Q: The target is an HTH dtxR-type domain-containing protein from Thermoprotei: MKAESSLGITELSDCEMKYILAIFELGGDSRPIKISDLSKHLNLALPTVSIMVRKLAKRGLTCVVKRGYVTLTGNGCVLARMLIHAHGILEHIFVKAGLTPNEACCIASRIQNKVPYTVIMELWEKMGKPLECPHGIPMVKKEGRVCPCNFCKD

The starting design is an 88-residue minibinder: MKNLTKDKLRVAILILEHLLPQAKGKATKEQIIRALIIMFDLLGDEELVKEVEDFKDKTSDSPSDEESKKQIIEFLEKMIKKLEKALN

Modelled complex:
């Protein structure tokens, strides 16, 4: 799969990535979600979340619909799926190396928006195109889901 | 390094930089060596794989855990500098 020409995952800040993945996890790829639910999910103040959602909308990644609701755009969904794929591939590498599951997830979470998706695709092909992360969670195409072990310690 | 594009060099440097705190923490020298071999093999640089394998062989005696930690930290720092120079 070739990278899209508009916006790549390496053009996302850590904060933008966190929001895109949180909206996706709450189902905002298929239906509007409450910005208040996103605020609770991220454990951030509602005004902070509302500001970032609107910044992402200016970038064409979210769409603010009705009062207090947000959804991912088509481009936002594409980036979310690319990020999920990148995370799973990076996690596979570190688990194969024998790092602890927590350490593997932590490193993957810190770098998944910093590896060009073309490199991710090459790594994926060389690893035999696995469909799931090491935890058995789908990581490619429409079946892809956010990996629940995203937390970094320290 | 002639086998790596600039994007792959940046990815390698990125991974090395994130492995360094792990080496300073709980990750063992053997875990870091395996990660580097897997990474460089997947990125397609046989010279870098050999360099990691040479390091593994040269340090394969049974040193203390503290000496092993010092060895891998120094190797990671050396490798980061080498790849940064190649990126220019």

How does it sit on the target?

A: It uses two helices. On the first, binder Asp7 rests against target Pro116, Val11 against Val115 and Val119, Leu14 against Ile111 and Lys114, and Ile15 and Leu19 against Phe94. Binder His18 and Gln22 extend this face, while Lys8 forms a salt bridge with target Glu122. On the second, binder Gln31, Arg34 and Ile38 cover target Lys96 to Gly98, and binder Leu42 meets target Ile93, Leu123 and Met127. All structures and outcomes here are computed rather than measured, so real binding may differ.

Q: Is the L14P/Q22K mutant predicted to bind less or more avidly than the starting design?

A: Far less avidly, so the start remains the parent, the design that receives the next substitutions. Binder Pro14 keeps target Ile111 but loses Lys114, and binder Lys22 only grazes target Ile107, where glutamine packs. Binder Arg34 also loses its hydrogen bond to the target. Proline may distort the first helix, though either substitution could contribute.

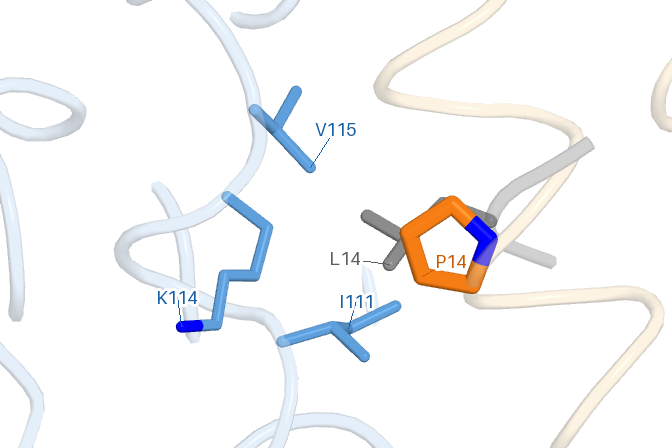
L14P is shown near target Ile111, Lys114 and Val115, with the old side chain gray, the new one orange and target residues blue. Throughout, dashed lines are the polar contacts of just the one model drawn; the text counts only contacts that most of the models share.

Q: Is predicted binding lower or higher after L14I/R34Y?

A: Much lower, with no reliable placement on the target. In the parent, Leu14 packs against target Ile111 and Lys114, and Arg34 hydrogen-bonds to the backbone of target Ala97. Isoleucine branches closer to the backbone and tyrosine lacks arginine's flexible reach, so both helices may fit less well.

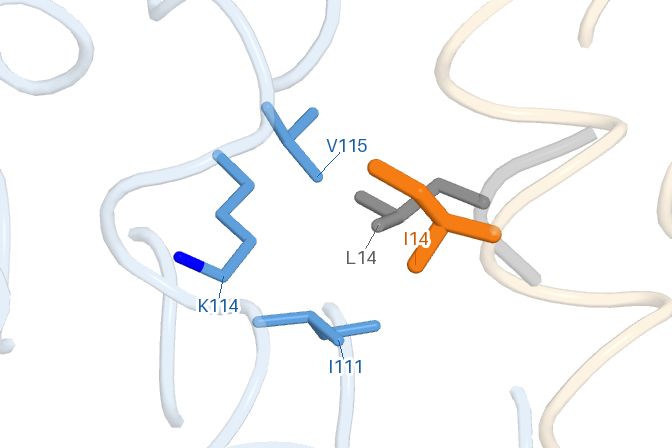
L14I is shown with target Ile111, Lys114 and Val115.

Q: Is binding expected to be lost with L42W/L43W?

A: Yes, predicted binding declines. On the binder's second helix, Trp42 keeps leucine's contacts and adds packing against target Lys96 and Lys126. Binder Trp43 settles against target Val119 and Leu123, which Leu43 only brushes. These added contacts do not explain the decline, and the parent stays.

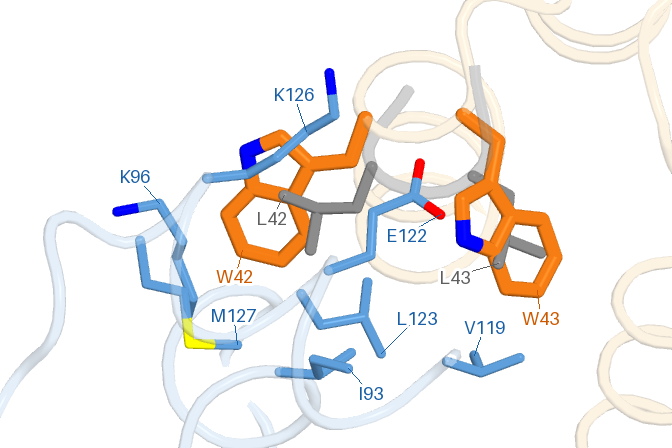
L42W/L43W is shown with target Ile93, Lys96, Val119, Glu122, Leu123, Lys126 and Met127.

Q: Should L42Y/L43E bind less or more avidly than the parent?

A: Far less avidly, by prediction. Binder Tyr42 loses leucine's contact with target Ile93, binder Glu43 only skims target Lys126, and the hydrogen bond from binder Arg34 disappears. A charged glutamate may be poorly suited beside the target's hydrophobic Val119 and Leu123, but this pair cannot separate the two effects.

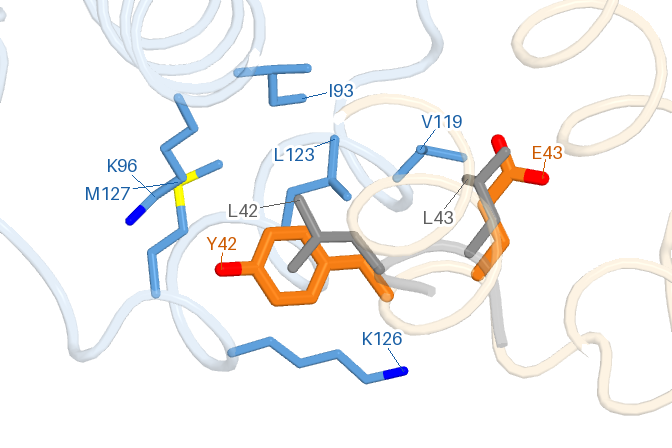
L42Y/L43E is shown with target Ile93, Lys96, Val119, Leu123, Lys126 and Met127.

Q: Does modelled binding come out lower or higher after R34V/A35Y?

A: Much lower, and the binder's position becomes uncertain. Valine's side chain cannot replace arginine's hydrogen bond to the backbone of target Ala97. Binder Ala35 lightly touches that same residue, and a tyrosine there may need more room than the interface offers.

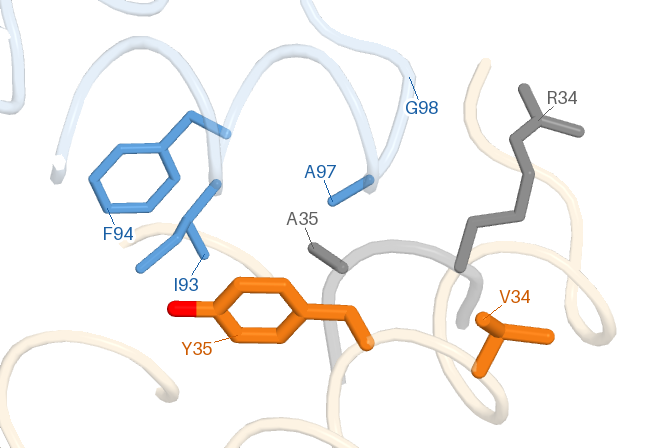
R34V/A35Y is shown with target Ile93, Phe94, Ala97 and Gly98.

Q: Is predicted binding lost with H18N/E53K?

A: No, it's gained, and this mutant becomes the parent. Binder His18 simply lies against target Arg110 and Ile111, whereas Asn18 keeps the Ile111 contact and hydrogen-bonds with Arg110, including a backbone bond. Elsewhere, binder Met39 gains target Ile93, while binder Ile15 eases away from target Phe94. Lys53, on the binder's third helix, has no lasting target contact, so asparagine is the likelier cause, though it is not tested alone.

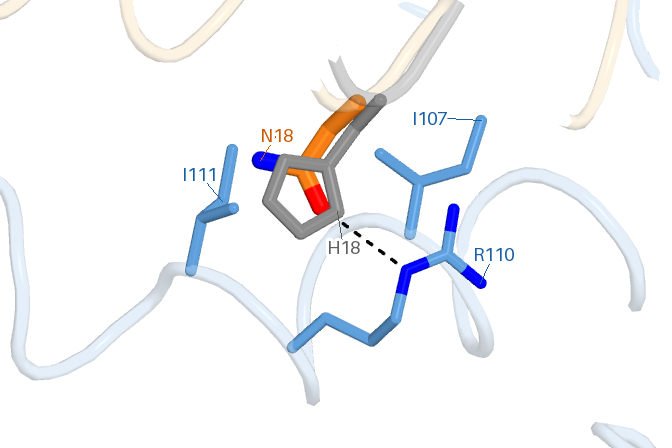
H18N is shown with target Ile107, Arg110 and Ile111.

Q: Is I15M/R34W predicted to bind less or more avidly than this new parent?

A: Far less avidly. Binder Met15 packs against target Ile93 and Phe94, where isoleucine makes only light contact with the latter. However, binder Trp34 touches target Ala97 without arginine's hydrogen bond, binder Gln31 lets go of target Gly98, and binder Asn18 loses its backbone bond with target Arg110. The extra packing apparently cannot make up for these polar contacts.

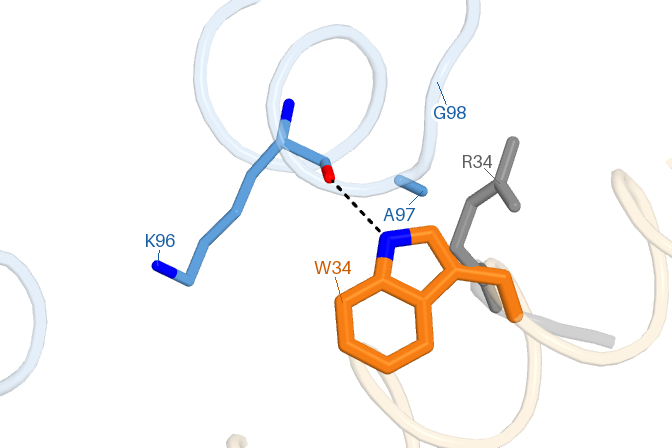
R34W is shown with target Lys96, Ala97 and Gly98.

Q: Is computed binding lower or higher after I15K/R34L?

A: Much lower, and no dependable arrangement emerges. Lysine brings a charge to where binder Ile15 borders the target's hydrophobic Phe94 and Ile111, while leucine removes the group that bonds to target Ala97. Either could be costly.

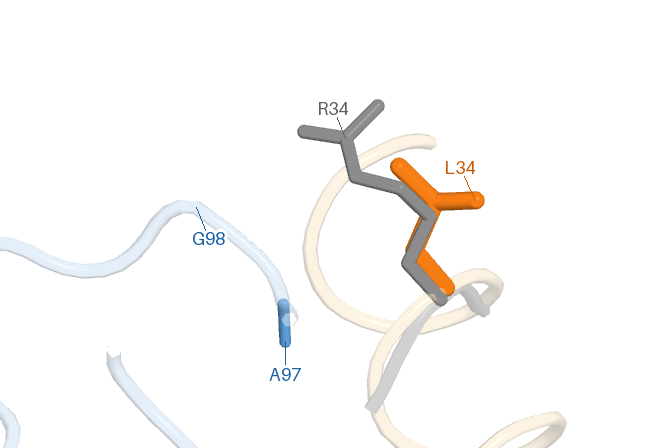
R34L, with the mutant overlaid on the parent's pose, is shown with target Ala97 and Gly98.

Q: Is binding lost with K26A/L42Y?

A: No, it's predicted to be about preserved, and the parent is kept. Binder position 26, in a loop, only grazes target Glu103 with either side chain. Binder Tyr42 retains leucine's packing against target Ile93, Leu123, Lys126 and Met127, though not the backbone hydrogen bond to Lys126. This tolerance suggests that glutamate is the main problem in L42Y/L43E, although the parents differ.

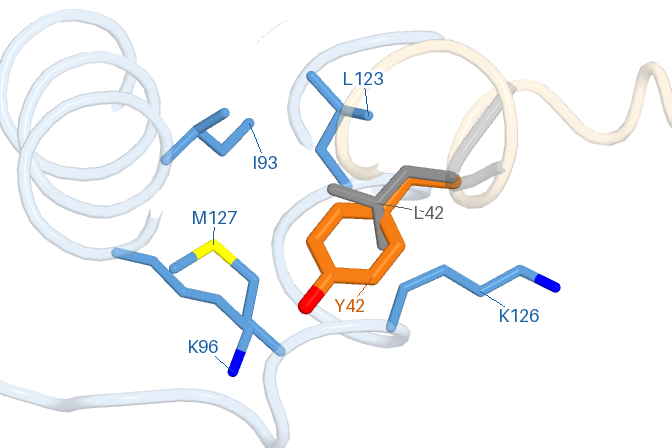
L42Y is shown with target Ile93, Lys96, Leu123, Lys126 and Met127.

Q: Is Q22E/M39L expected to bind less or more avidly than the parent?

A: More avidly in the prediction, so both substitutions are carried forward. Binder Glu22 keeps glutamine's packing against target Ile107 and adds a salt bridge with Arg110. Binder Leu39 gives up methionine's contact with target Ile93, while binder Ile15 regains target Phe94. Adding a complementary charge with little change in shape plausibly explains the gain, but M39L may share in it.

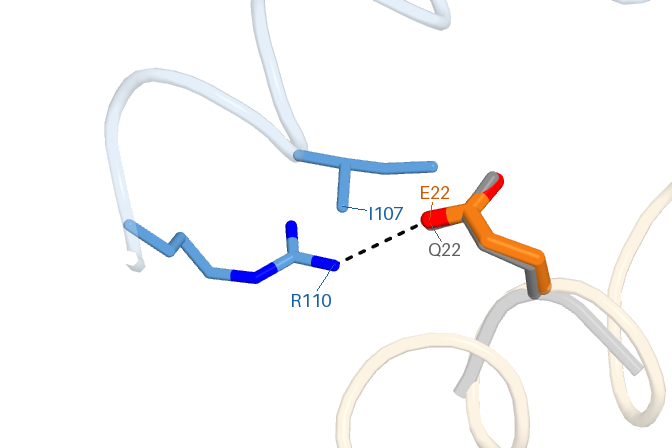
Q22E is shown with target Ile107 and Arg110.

Q: Is predicted binding lower or higher after A35I/L83F?

A: Lower. Binder Ile35 presses against target Phe94, Ala97 and Leu99, where alanine just brushes Ala97. Meanwhile, binder Leu19 loses target Phe94, and binder Asn18 and Gln31 lose their backbone hydrogen bonds. The larger side chain may wedge the surfaces apart. Position 83, on the binder's fourth helix, makes no persistent target contact either way, though it could affect the fold.

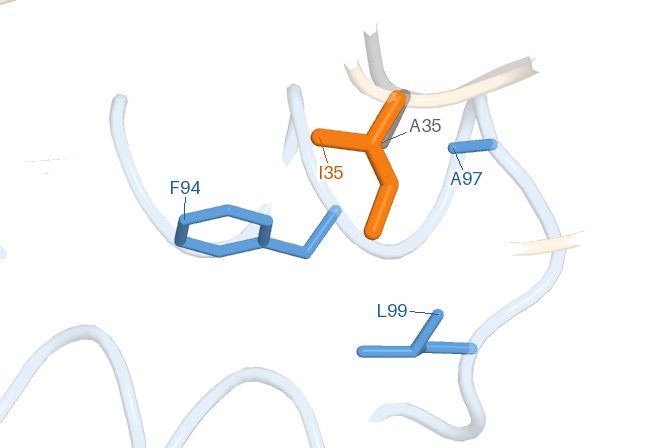
A35I is shown with target Phe94, Ala97 and Leu99.

Q: Is binding lost with N18F/L19R?

A: Yes, predicted binding declines sharply, and the binder cannot be placed with confidence. Phenylalanine's side chain cannot hydrogen-bond to target Arg110 as asparagine's can, and arginine puts a charge where binder Leu19 meets target Phe94. Both seem mismatched to the surface opposite them.

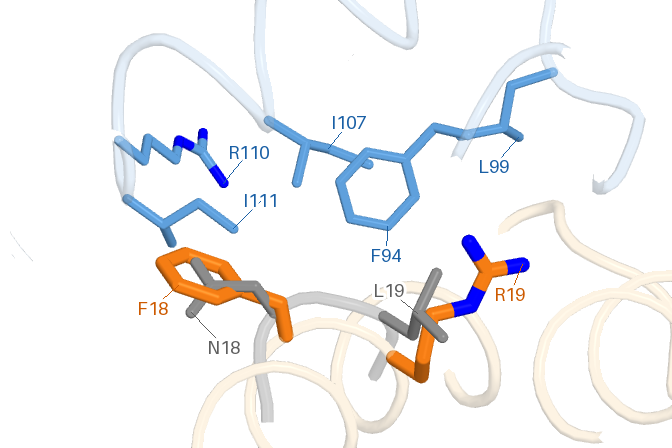
N18F/L19R is shown with target Phe94, Leu99, Ile107, Arg110 and Ile111.

Q: Should A35Y/L43W bind less or more avidly than the parent?

A: Far less avidly, as modelled, with no trustworthy picture of the complex. Binder Ala35 lightly touches target Ala97, as binder Leu43 does target Leu123 and Lys126. Every mutant enlarging either position fares worse, which suggests that light contact need not mean spare room.

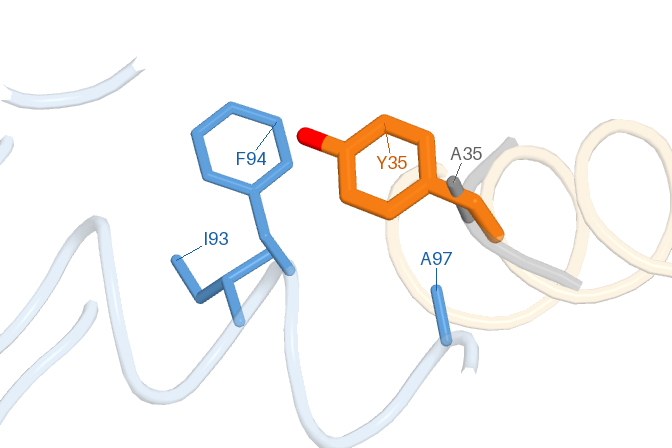
A35Y is shown with target Ile93, Phe94 and Ala97.

Q: Is expected binding lower or higher after L14F/I15V?

A: Much lower. Binder Phe14 keeps target Lys114 but loses Ile111, while binder Val15 still meets target Phe94. The rigid ring may fit less well than leucine, and valine may bury less surface than isoleucine, but the modest contact change does not fully explain so large a drop.

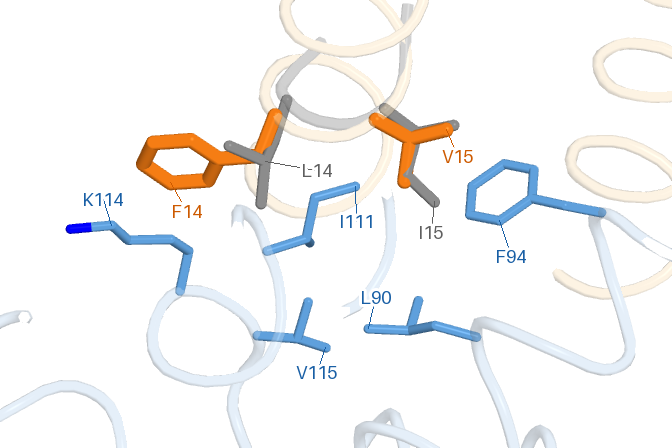
L14F/I15V is shown with target Leu90, Phe94, Ile111, Lys114 and Val115.

Q: Is binding lost with K8Y/I15R?

A: Yes, computed binding falls steeply, leaving the binder's placement unresolved. Tyrosine removes a like charge near target Lys126, but cannot form binder Lys8's salt bridge with target Glu122. Arginine, like lysine earlier, introduces a charge where binder Ile15 faces target Phe94, and burying it is probably unfavorable.

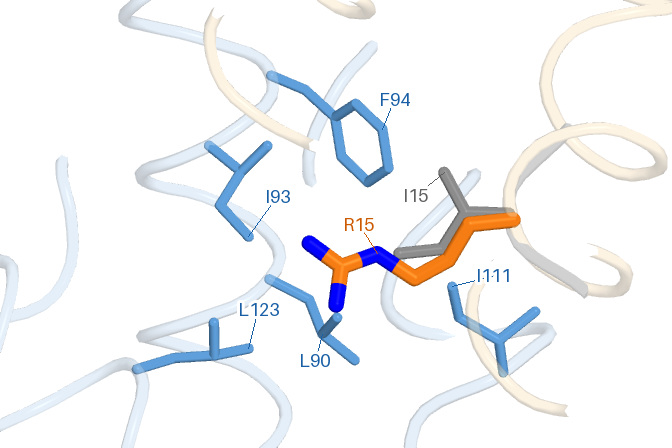
I15R, with the mutant overlaid on the parent's pose, is shown with target Leu90, Ile93, Phe94, Ile111 and Leu123.

Q: Which design comes out best overall?

A: The one carrying H18N/Q22E/M39L/E53K, which has a confidently modelled interface and is predicted to bind far better than the start: MKNLTKDKLRVAILILENLLPEAKGKATKEQIIRALIILFDLLGDEELVKEVKDFKDKTSDSPSDEESKKQIIEFLEKMIKKLEKALN

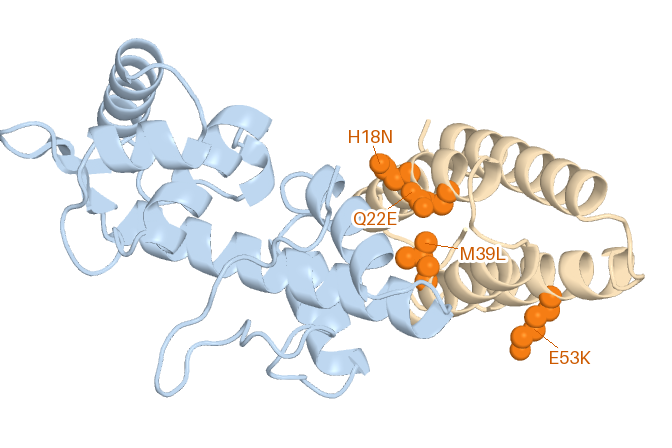
The final complex is shown with the target pale blue, the binder pale orange and the side chains that differ from the start as orange spheres.

Q: What does this target want from a binder?

A: The predictions favor an aliphatic stripe of binder Val11, Leu14, Ile15 and Leu19 across target Val115, Val119, Ile111 and Phe94. Polar partners flank it: binder Lys8 for target Glu122, and binder Asn18 and Glu22 for target Arg110, which gains an interaction in both improvements.

On the binder's second helix, they favor hydrogen-bond donors, Gln31 and Arg34, for the target backbone at Gly98 and Ala97, along with a small Ala35 and hydrophobic Ile38 and Leu42. Tyrosine can be tolerated at 42.

They disfavor replacing binder Leu14 or Arg34, placing charge at 15, 19 or 43, and adding bulk at 35 or 43. Because the substitutions all come in pairs, each single-position preference remains an inference.